The target was a glyoxalase from an unclassified Flavobacterium, possibly a single domain of the protein, and the binder was a 93-residue minibinder.

Target: MQLDHVTIRTGDLETTKLFLIGVFDLVEKERPKMIQHIPGFWLFDGNDPIIHVIKSFGNHLDHASETIDHVGFKLENYTAFKKKLERLKIPYSLMDIEELNERRIFFRTPTGVPLEGVFNESV

Starting binder: GANIAIFLADHLDNMGLSYDEDEYDEFVEKLSKATTEEEILEIFKDFAEYIEEENAEEYGYTIEVTLLDDGWLKLVFTSSDGLQMIIYLPANQ

Computed backbone of the complex, before any changes:
């Protein structure tokens, strides 16, 4: 298991972008076409998009408008991981991103912290 | 359950799709009273239609909601360019 990315929510995309690039020497590169219409950007360390930034449009389910939204973990064996969550009675949702050959599982800790599993497997 | 509304909201937020908190709260209230998967499906279809209308000026997404045999909801977001994003939510939990 590896840490894949962190997702940040902000109401000010440009200020946040300049700050993160300046502090961490990261590079903005083009996101997949499928998600380019979503307000936000990705910052890369080499070829790895380790920071995802999304636009906050205000309050949402007690989420702060300026925050770390969630972390994503790079995982393997999508079907086995789903079955494990089911055995543990952990609710989850799914998102498929065919352009990236990615399957994503979203779930929360018992106290409500959002988490994401990223699987590089055919959709 | 309340979990499927939270997961939907998380996905909408990640997609940058806007919605009114009062409309979301009403959606959650309707779900809390639903007793069948068909009621949940219709509630999701109604809310999906609201999301389409709310975001029509900025985004031209259409949202198709179907109930799968295993009791999961499948939501297909199709952009005006025909690109699709697929979300699955556990209506039976």
């Amino acid at each position: 298991m590896q840490l894949d990315h962190v997702t940040i929510r902000t109401g000010d995309l440009e200020t946040t972008k300049l700050f993160l690039i300046g502090v961490f020497d990261l590079v903005e590169k083009e996101r997949p076409k499928m998600i380019q219409h979503i307000p936000g950007f990705w910052l890369f360390d080499g070829n790895d998009p380790i920071i995802h930034v999304i636009k906050s449009f205000g309050n949402h389910l007690d989420h702060a408008s300026e925050t770390i939204d969630h972390v994503g973990f790079k995982l393997e064996n999508y079907t086995a991981f789903k079955k494990k969550l089911e055995r543990l009675k952990i609710p989850y949702s799914l998102m498929d991103i065919e352009e990236l050959n990615e399957r994503r599982i979203f779930f929360r800790t018992p106290t409500g912290v959002p988490l994401e599993g990223v699987f590089n497997e055919s959709v | 359950g309340a979990n499927i509304a939270i997961f939907l909201a998380d996905h909408l937020d990640n997609m940058g799709l806007s919605y009114d908190e009062d409309e979301y709260d009403e959606f959650v209230e309707k779900l809390s009273k639903a007793t069948t998967e068909e009621e949940i499906l219709e509630i999701f279809k109604d809310f999906a239609e609201y999301i389409e209308e709310e975001n029509a000026e900025e985004y031209g997404y259409t949202i198709e909601v179907t109930l799968l045999d295993d009791g999961w909801l499948k939501l297909v977001f199709t952009s005006s360019d025909g690109l699709q994003m697929i979300i699955y939510l556990p209506a039976n939990q």

The site centered on a target strand containing Ser93, Leu94, Met95 and Asp96. The binder's third strand paired with it through backbone hydrogen bonds, while the binder's first helix lay against target Pro91 to Ser93, Met95, Phe106 and Arg108. Target loops around Met34 and His60 flanked the site. All structures and binding effects described here were predicted by computation, not measured. Mutations always refer to the binder, and each step was compared with the current lead, initially the starting design.

## Step 1: D13E, L83A, I87A

With D13E, L83A and I87A, predicted binding held steady. In the first helix, the longer Glu13 formed a salt bridge with target Arg9 and a hydrogen bond with His60, but also approached the like-charged Asp69. On the third strand, Ala83 traded target Lys33 for Met34, and Ala87 still reached Met95. Gains and costs may have cancelled, and the lead was unchanged.

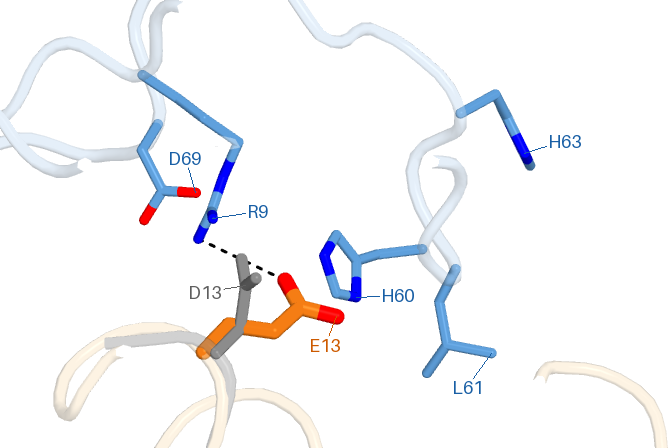
D13E near target Arg9, His60 and Asp69, with the old side chain in gray, the new one in orange and target residues in blue. Each close-up shows one of several predicted models, with close polar atoms joined by dashes; the text follows the consensus of the predictions, so the two can differ.

## Step 2: I6M, A9L

Placed in the current lead, I6M and A9L left modelled binding about where it was. Both lay in the first helix. Met6 rested against target Arg108 as isoleucine had, while Leu9 lost alanine's contact with target Leu61, which apparently contributed little. Neither was kept.

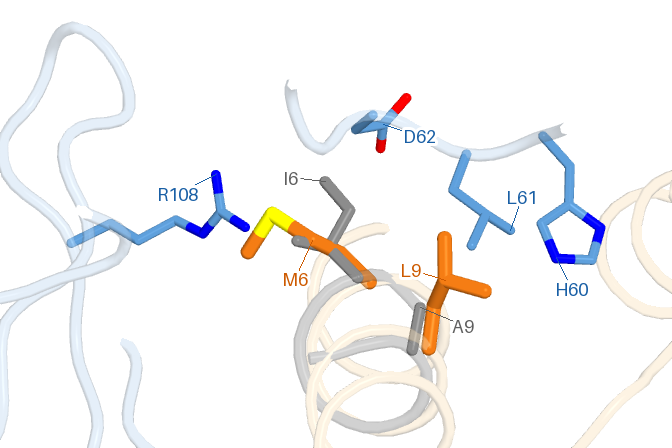
I6M and A9L beside target His60, Leu61 and Arg108.

## Step 3: A9Q, Y24F, Y88W

The A9Q, Y24F, Y88W form was predicted to grip the target about as tightly as the lead. Gln9 and, in the second helix, Phe24 both lost touch with target Leu61. On the third strand, Trp88 preserved the backbone hydrogen bond to target Leu94 and extended its larger ring to Asp96. The set was not adopted.

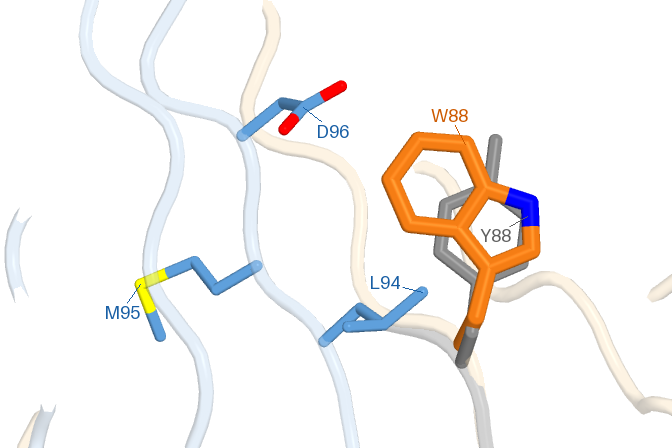
Y88W alongside target Leu94, Met95 and Asp96.

## Step 4: F7E, A9E, L83G

The F7E, A9E, L83G variant lost predicted affinity and was dropped. Phe7, in the first helix, had covered target Pro91, Tyr92, Ser93 and Phe107, whereas glutamate engaged only Ser93, with a hydrogen bond. Glu9 hydrogen-bonded to target His60, and Gly83 gave up Lys33. A charge on a largely nonpolar patch could have been costly, as could a flexible glycine in a strand.

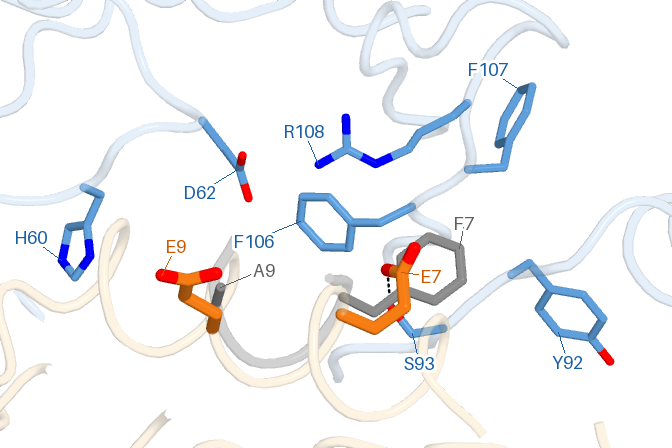
F7E and A9E with target His60, Tyr92, Ser93 and Phe107.

## Step 5: I6G, A9V, Y59M

After I6G, A9V and Y59M, computed affinity was about the same. Gly6 no longer reached target Arg108, and Val9 made no lasting contact. In a binder loop, Met59 only grazed target His37 and Pro39, where tyrosine had rested. Binder Glu21 picked up target Leu61. The lost contacts seemed dispensable, but the lead stood.

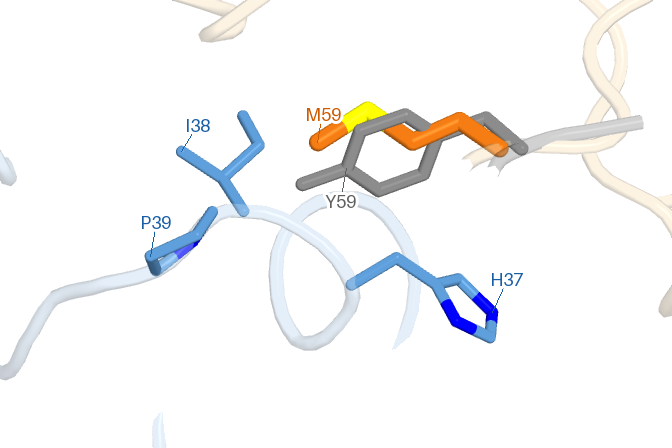
Y59M next to target His37, Ile38 and Pro39.

## Step 6: D13E, E21R, L89K

Set against the current lead, the D13E, E21R, L89K variant came out behind in predicted affinity. Glu13 hydrogen-bonded to the backbone of target Leu61, and Arg21, in the second helix, lay against that residue. On the third strand, Lys89 formed a hydrogen bond with target Ser93, while binder His11 lost its own bond to Ser93 and its contact with Phe106. The backbone bond from binder Ile86 to target Asp96 also disappeared. These central losses probably outweighed the gains, and the set was discarded.

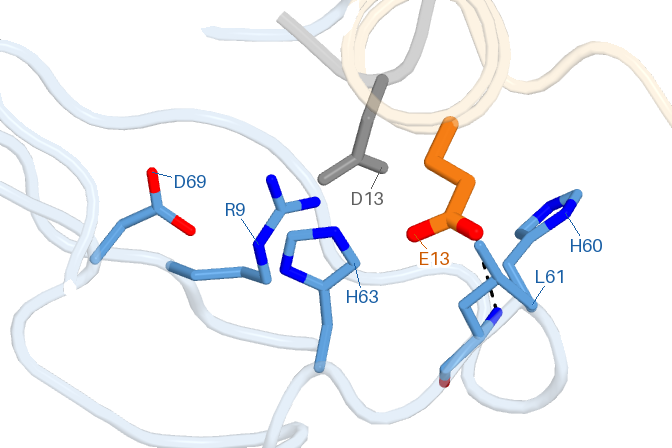
D13E among target Arg9, His60, Leu61 and Asp69.

## Step 7: M15F, L89D, Q93R

For M15F, L89D and Q93R, predicted binding deteriorated. In the first helix, Phe15 retained methionine's contact with target Ile38. Asp89 hydrogen-bonded to target Ser93, and Arg93, at the binder's tail, formed a salt bridge with target Glu86. However, the binder shifted, separating its Ile86 from target Asp96 and its Ile87 from Met95. Weakened strand pairing was again a plausible cause, and the lead stayed in place.

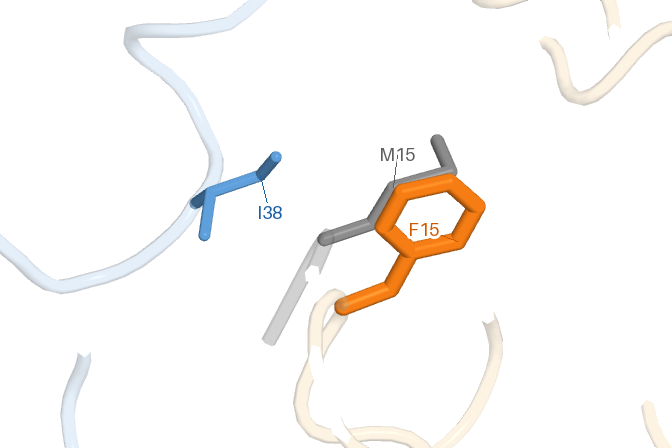
M15F beside target Ile38.

## Step 8: L83Y, Y88R

Introducing L83Y and Y88R left computed binding essentially unchanged. Tyr83 added target Met34 to the existing Lys33 contact. Arg88 kept the backbone bond to target Leu94 and formed a salt bridge with Asp96, perhaps offset by the nearby positive charge of target Arg103. Neither mutation was carried forward.

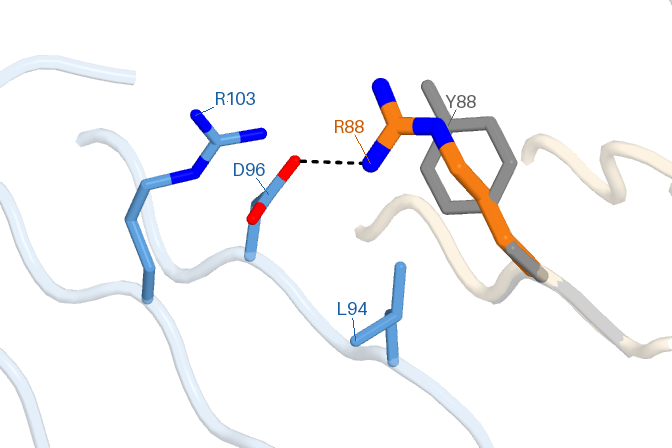
Y88R with target Leu94, Asp96 and Arg103.

## Step 9: F7R, Y59F, Q93G

The F7R, Y59F, Q93G form was expected to grip the target less tightly. Arg7 still spanned target Pro91 to Ser93, but it lost Phe107 and brought a positive charge close to Arg108. Phe59 and Gly93 behaved much like the residues they replaced. Repulsion at position 7 was therefore a likely explanation, although it was not tested alone. The variant was set aside.

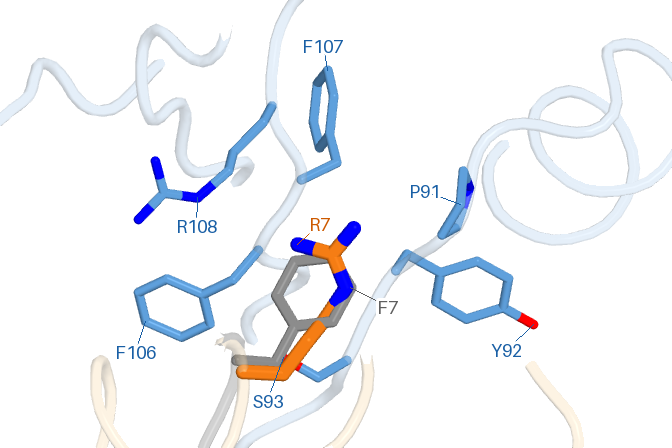
F7R near target Pro91, Ser93, Phe107 and Arg108.

## Step 10: A9V, Y59M

The A9V, Y59M variant roughly kept its predicted affinity and did not displace the lead. Val9 touched target His60 instead of Leu61, and Met59 held His37 but not Pro39. The similar outcome in step 5, which also included I6G, suggested that the side chain at binder position 6 mattered little.

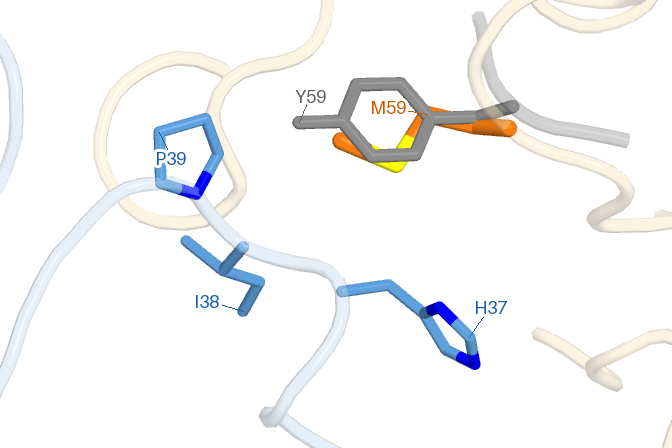
Y59M against target His37, Ile38 and Pro39.

## Step 11: F7A, N14Q

After F7A and N14Q, modelled affinity was about the same. Ala7 gave up nearly all of phenylalanine's contacts, and binder Asn3 lost target Pro91. Gln14, in the first helix, only skimmed the target, as asparagine had. The contacts did not explain this tolerance, but the ring at position 7 appeared not to be essential. The lead was retained.

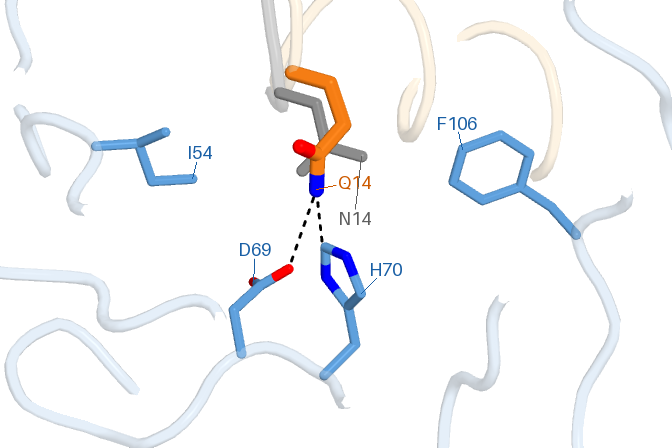
N14Q near target Ile54, Asp69, His70 and Phe106.

## Step 12: F7W, L83V, Q93L

The F7W, L83V, Q93L variant came out far behind the current lead in predicted affinity and was dropped. Trp7 kept phenylalanine's contacts and added target Phe106 and Arg108. Val83 touched target Lys33 and Met34, and Leu93 lost a marginal contact with Pro91. Nothing here accounted for so large a decline, although the bulkier ring may have crowded its site.

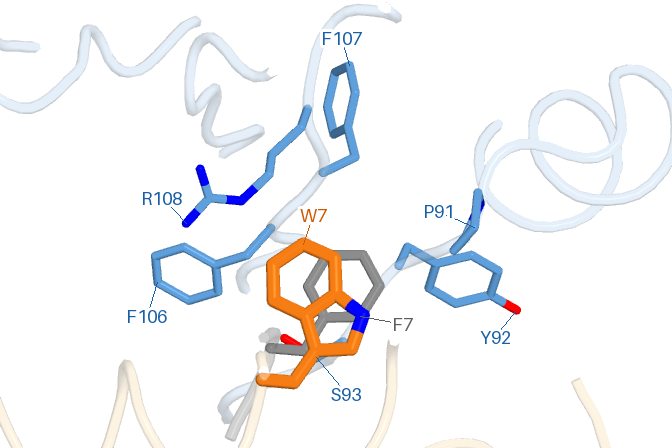
F7W over target Pro91, Tyr92, Ser93 and Phe106 to Arg108.

## Step 13: Q84T, M85I, I86T

With Q84T, M85I and I86T, predicted binding improved. All three lay on the third strand. Gln84 had only brushed target Met34, whereas Thr84 hydrogen-bonded to Glu98, including backbone to backbone. Ile85 added target Ile97 to methionine's contacts with Met34 and Met95, and Thr86 kept the backbone bond to Asp96. Binder Asn14 also settled against target Met95 and Phe106.

Threonine and isoleucine branch at the beta carbon and favor strand conformations, which may have supported the longer pairing. No mutation could be credited individually, and all three entered the new lead.

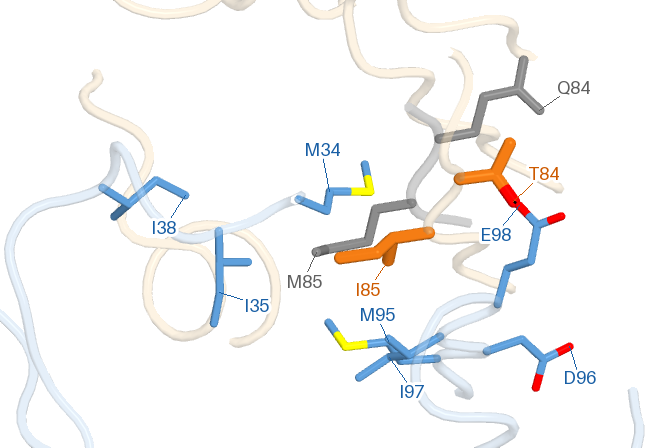
M85I and Q84T with target Met34, Met95, Ile97 and Glu98.

## Step 14: N14R, M15L

Placed in the current lead, N14R and M15L shifted modelled binding favorably. Arg14 lay against target Met95 and Phe106 as asparagine had, possibly covering them better with its long aliphatic stem. Leu15 gave up methionine's contact with target Met95 but formed a hydrogen bond to His37 through its backbone. Either change could have produced the gain, and both were carried forward.

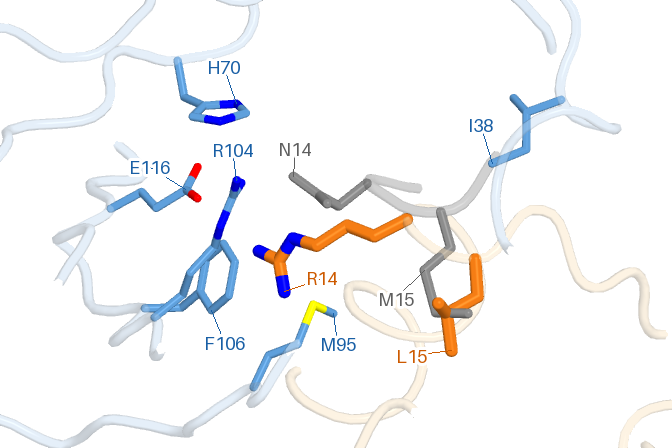
N14R and M15L near target Ile38, Met95 and Phe106.

## Step 15: Y59E, L89K, P90F

The Y59E, L89K, P90F form was predicted to grip the target far less tightly and was not kept. Glu59 stayed against target His37 and added a hydrogen bond. Lys89 moved against target Ser93, while Phe90, in the following loop, found no stable partner, and binder Ala2 lost target Pro91. These modest changes did not explain the size of the loss, though every variant with a charge at position 89 had fared worse.

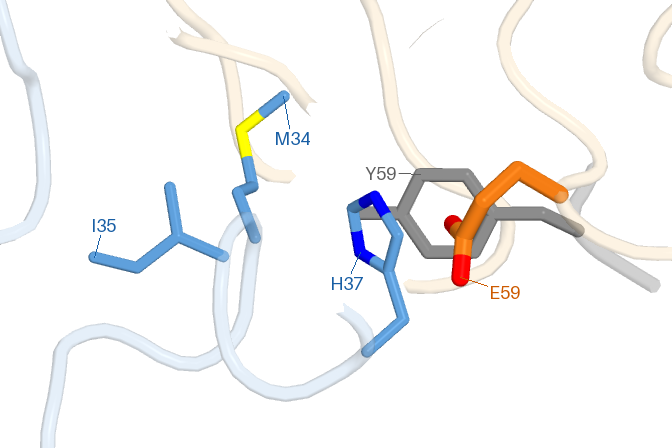
Y59E beside target Met34, Ile35 and His37.

## Step 16: L15I, S79A

The L15I, S79A variant lost computed affinity and was discarded. Ile15 kept the backbone bond to target His37 and touched Met95, while Ala79, on the second strand, met Met34 as serine had. Binder Arg14 lost target Met95 and formed a salt bridge with Asp69, close to the like-charged Arg9. Binder Leu83 also lost target Lys33. The beta-branched isoleucine may have fitted the helix less well and displaced its neighbor.

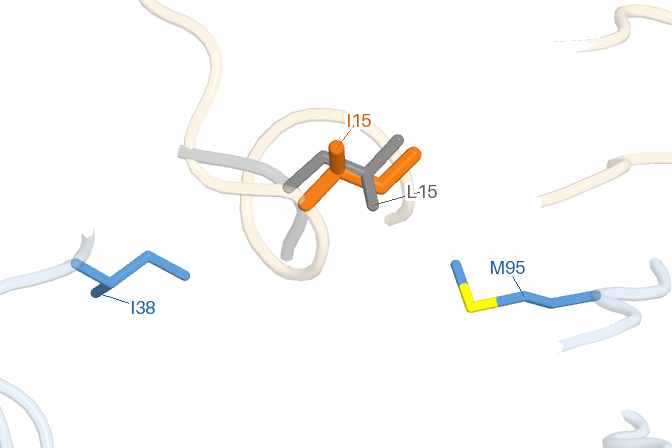
L15I with target Ile38 and Met95.

## The final design

The best design overall came from step 14 and carried N14R, M15L, Q84T, M85I and I86T. Its predicted binding was far better than that of the starting design, and its interface was modelled with confidence.

Final binder: GANIAIFLADHLDRLGLSYDEDEYDEFVEKLSKATTEEEILEIFKDFAEYIEEENAEEYGYTIEVTLLDDGWLKLVFTSSDGLTITIYLPANQ

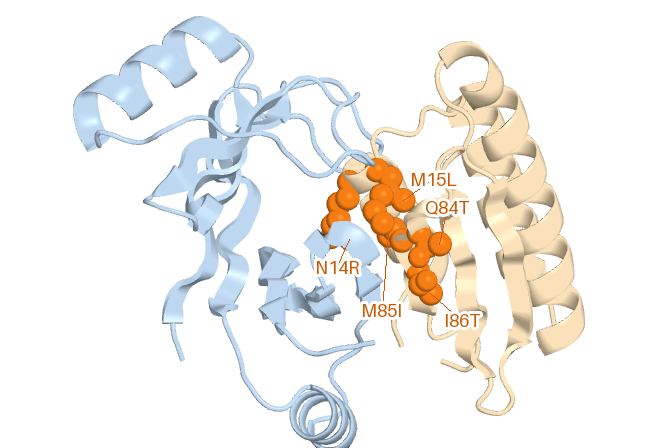
The final complex, with the target in pale blue, the binder in pale orange and side chains that differ from the start as orange spheres.

## What the predictions favored

The predictions favored a binder strand paired along the target's, with backbone bonds from binder positions 88, 86 and 84 to target Leu94, Asp96 and Glu98. Beta-branched residues suited positions 84 to 86, with threonine at 84 and 86 and a hydrophobic isoleucine at 85 facing target Met34, Met95 and Ile97. Position 88 accepted tyrosine, tryptophan or arginine.

On the first helix, the favored arrangement placed His11 at target Ser93, the long Arg14 over Met95 and Phe106, and Leu15 beside His37. Binder Asp10 and Asp13 complemented target Arg108 and Arg9. Phenylalanine or alanine was tolerated at position 7, while positions 6 and 9 appeared permissive.

The predictions disfavored variants with a charge or tryptophan at position 7, a charge at 89, or isoleucine in place of Leu15, although each was tested only alongside other mutations. Added salt bridges and hydrogen bonds at the periphery did not make up for disturbed pairing along the central strand.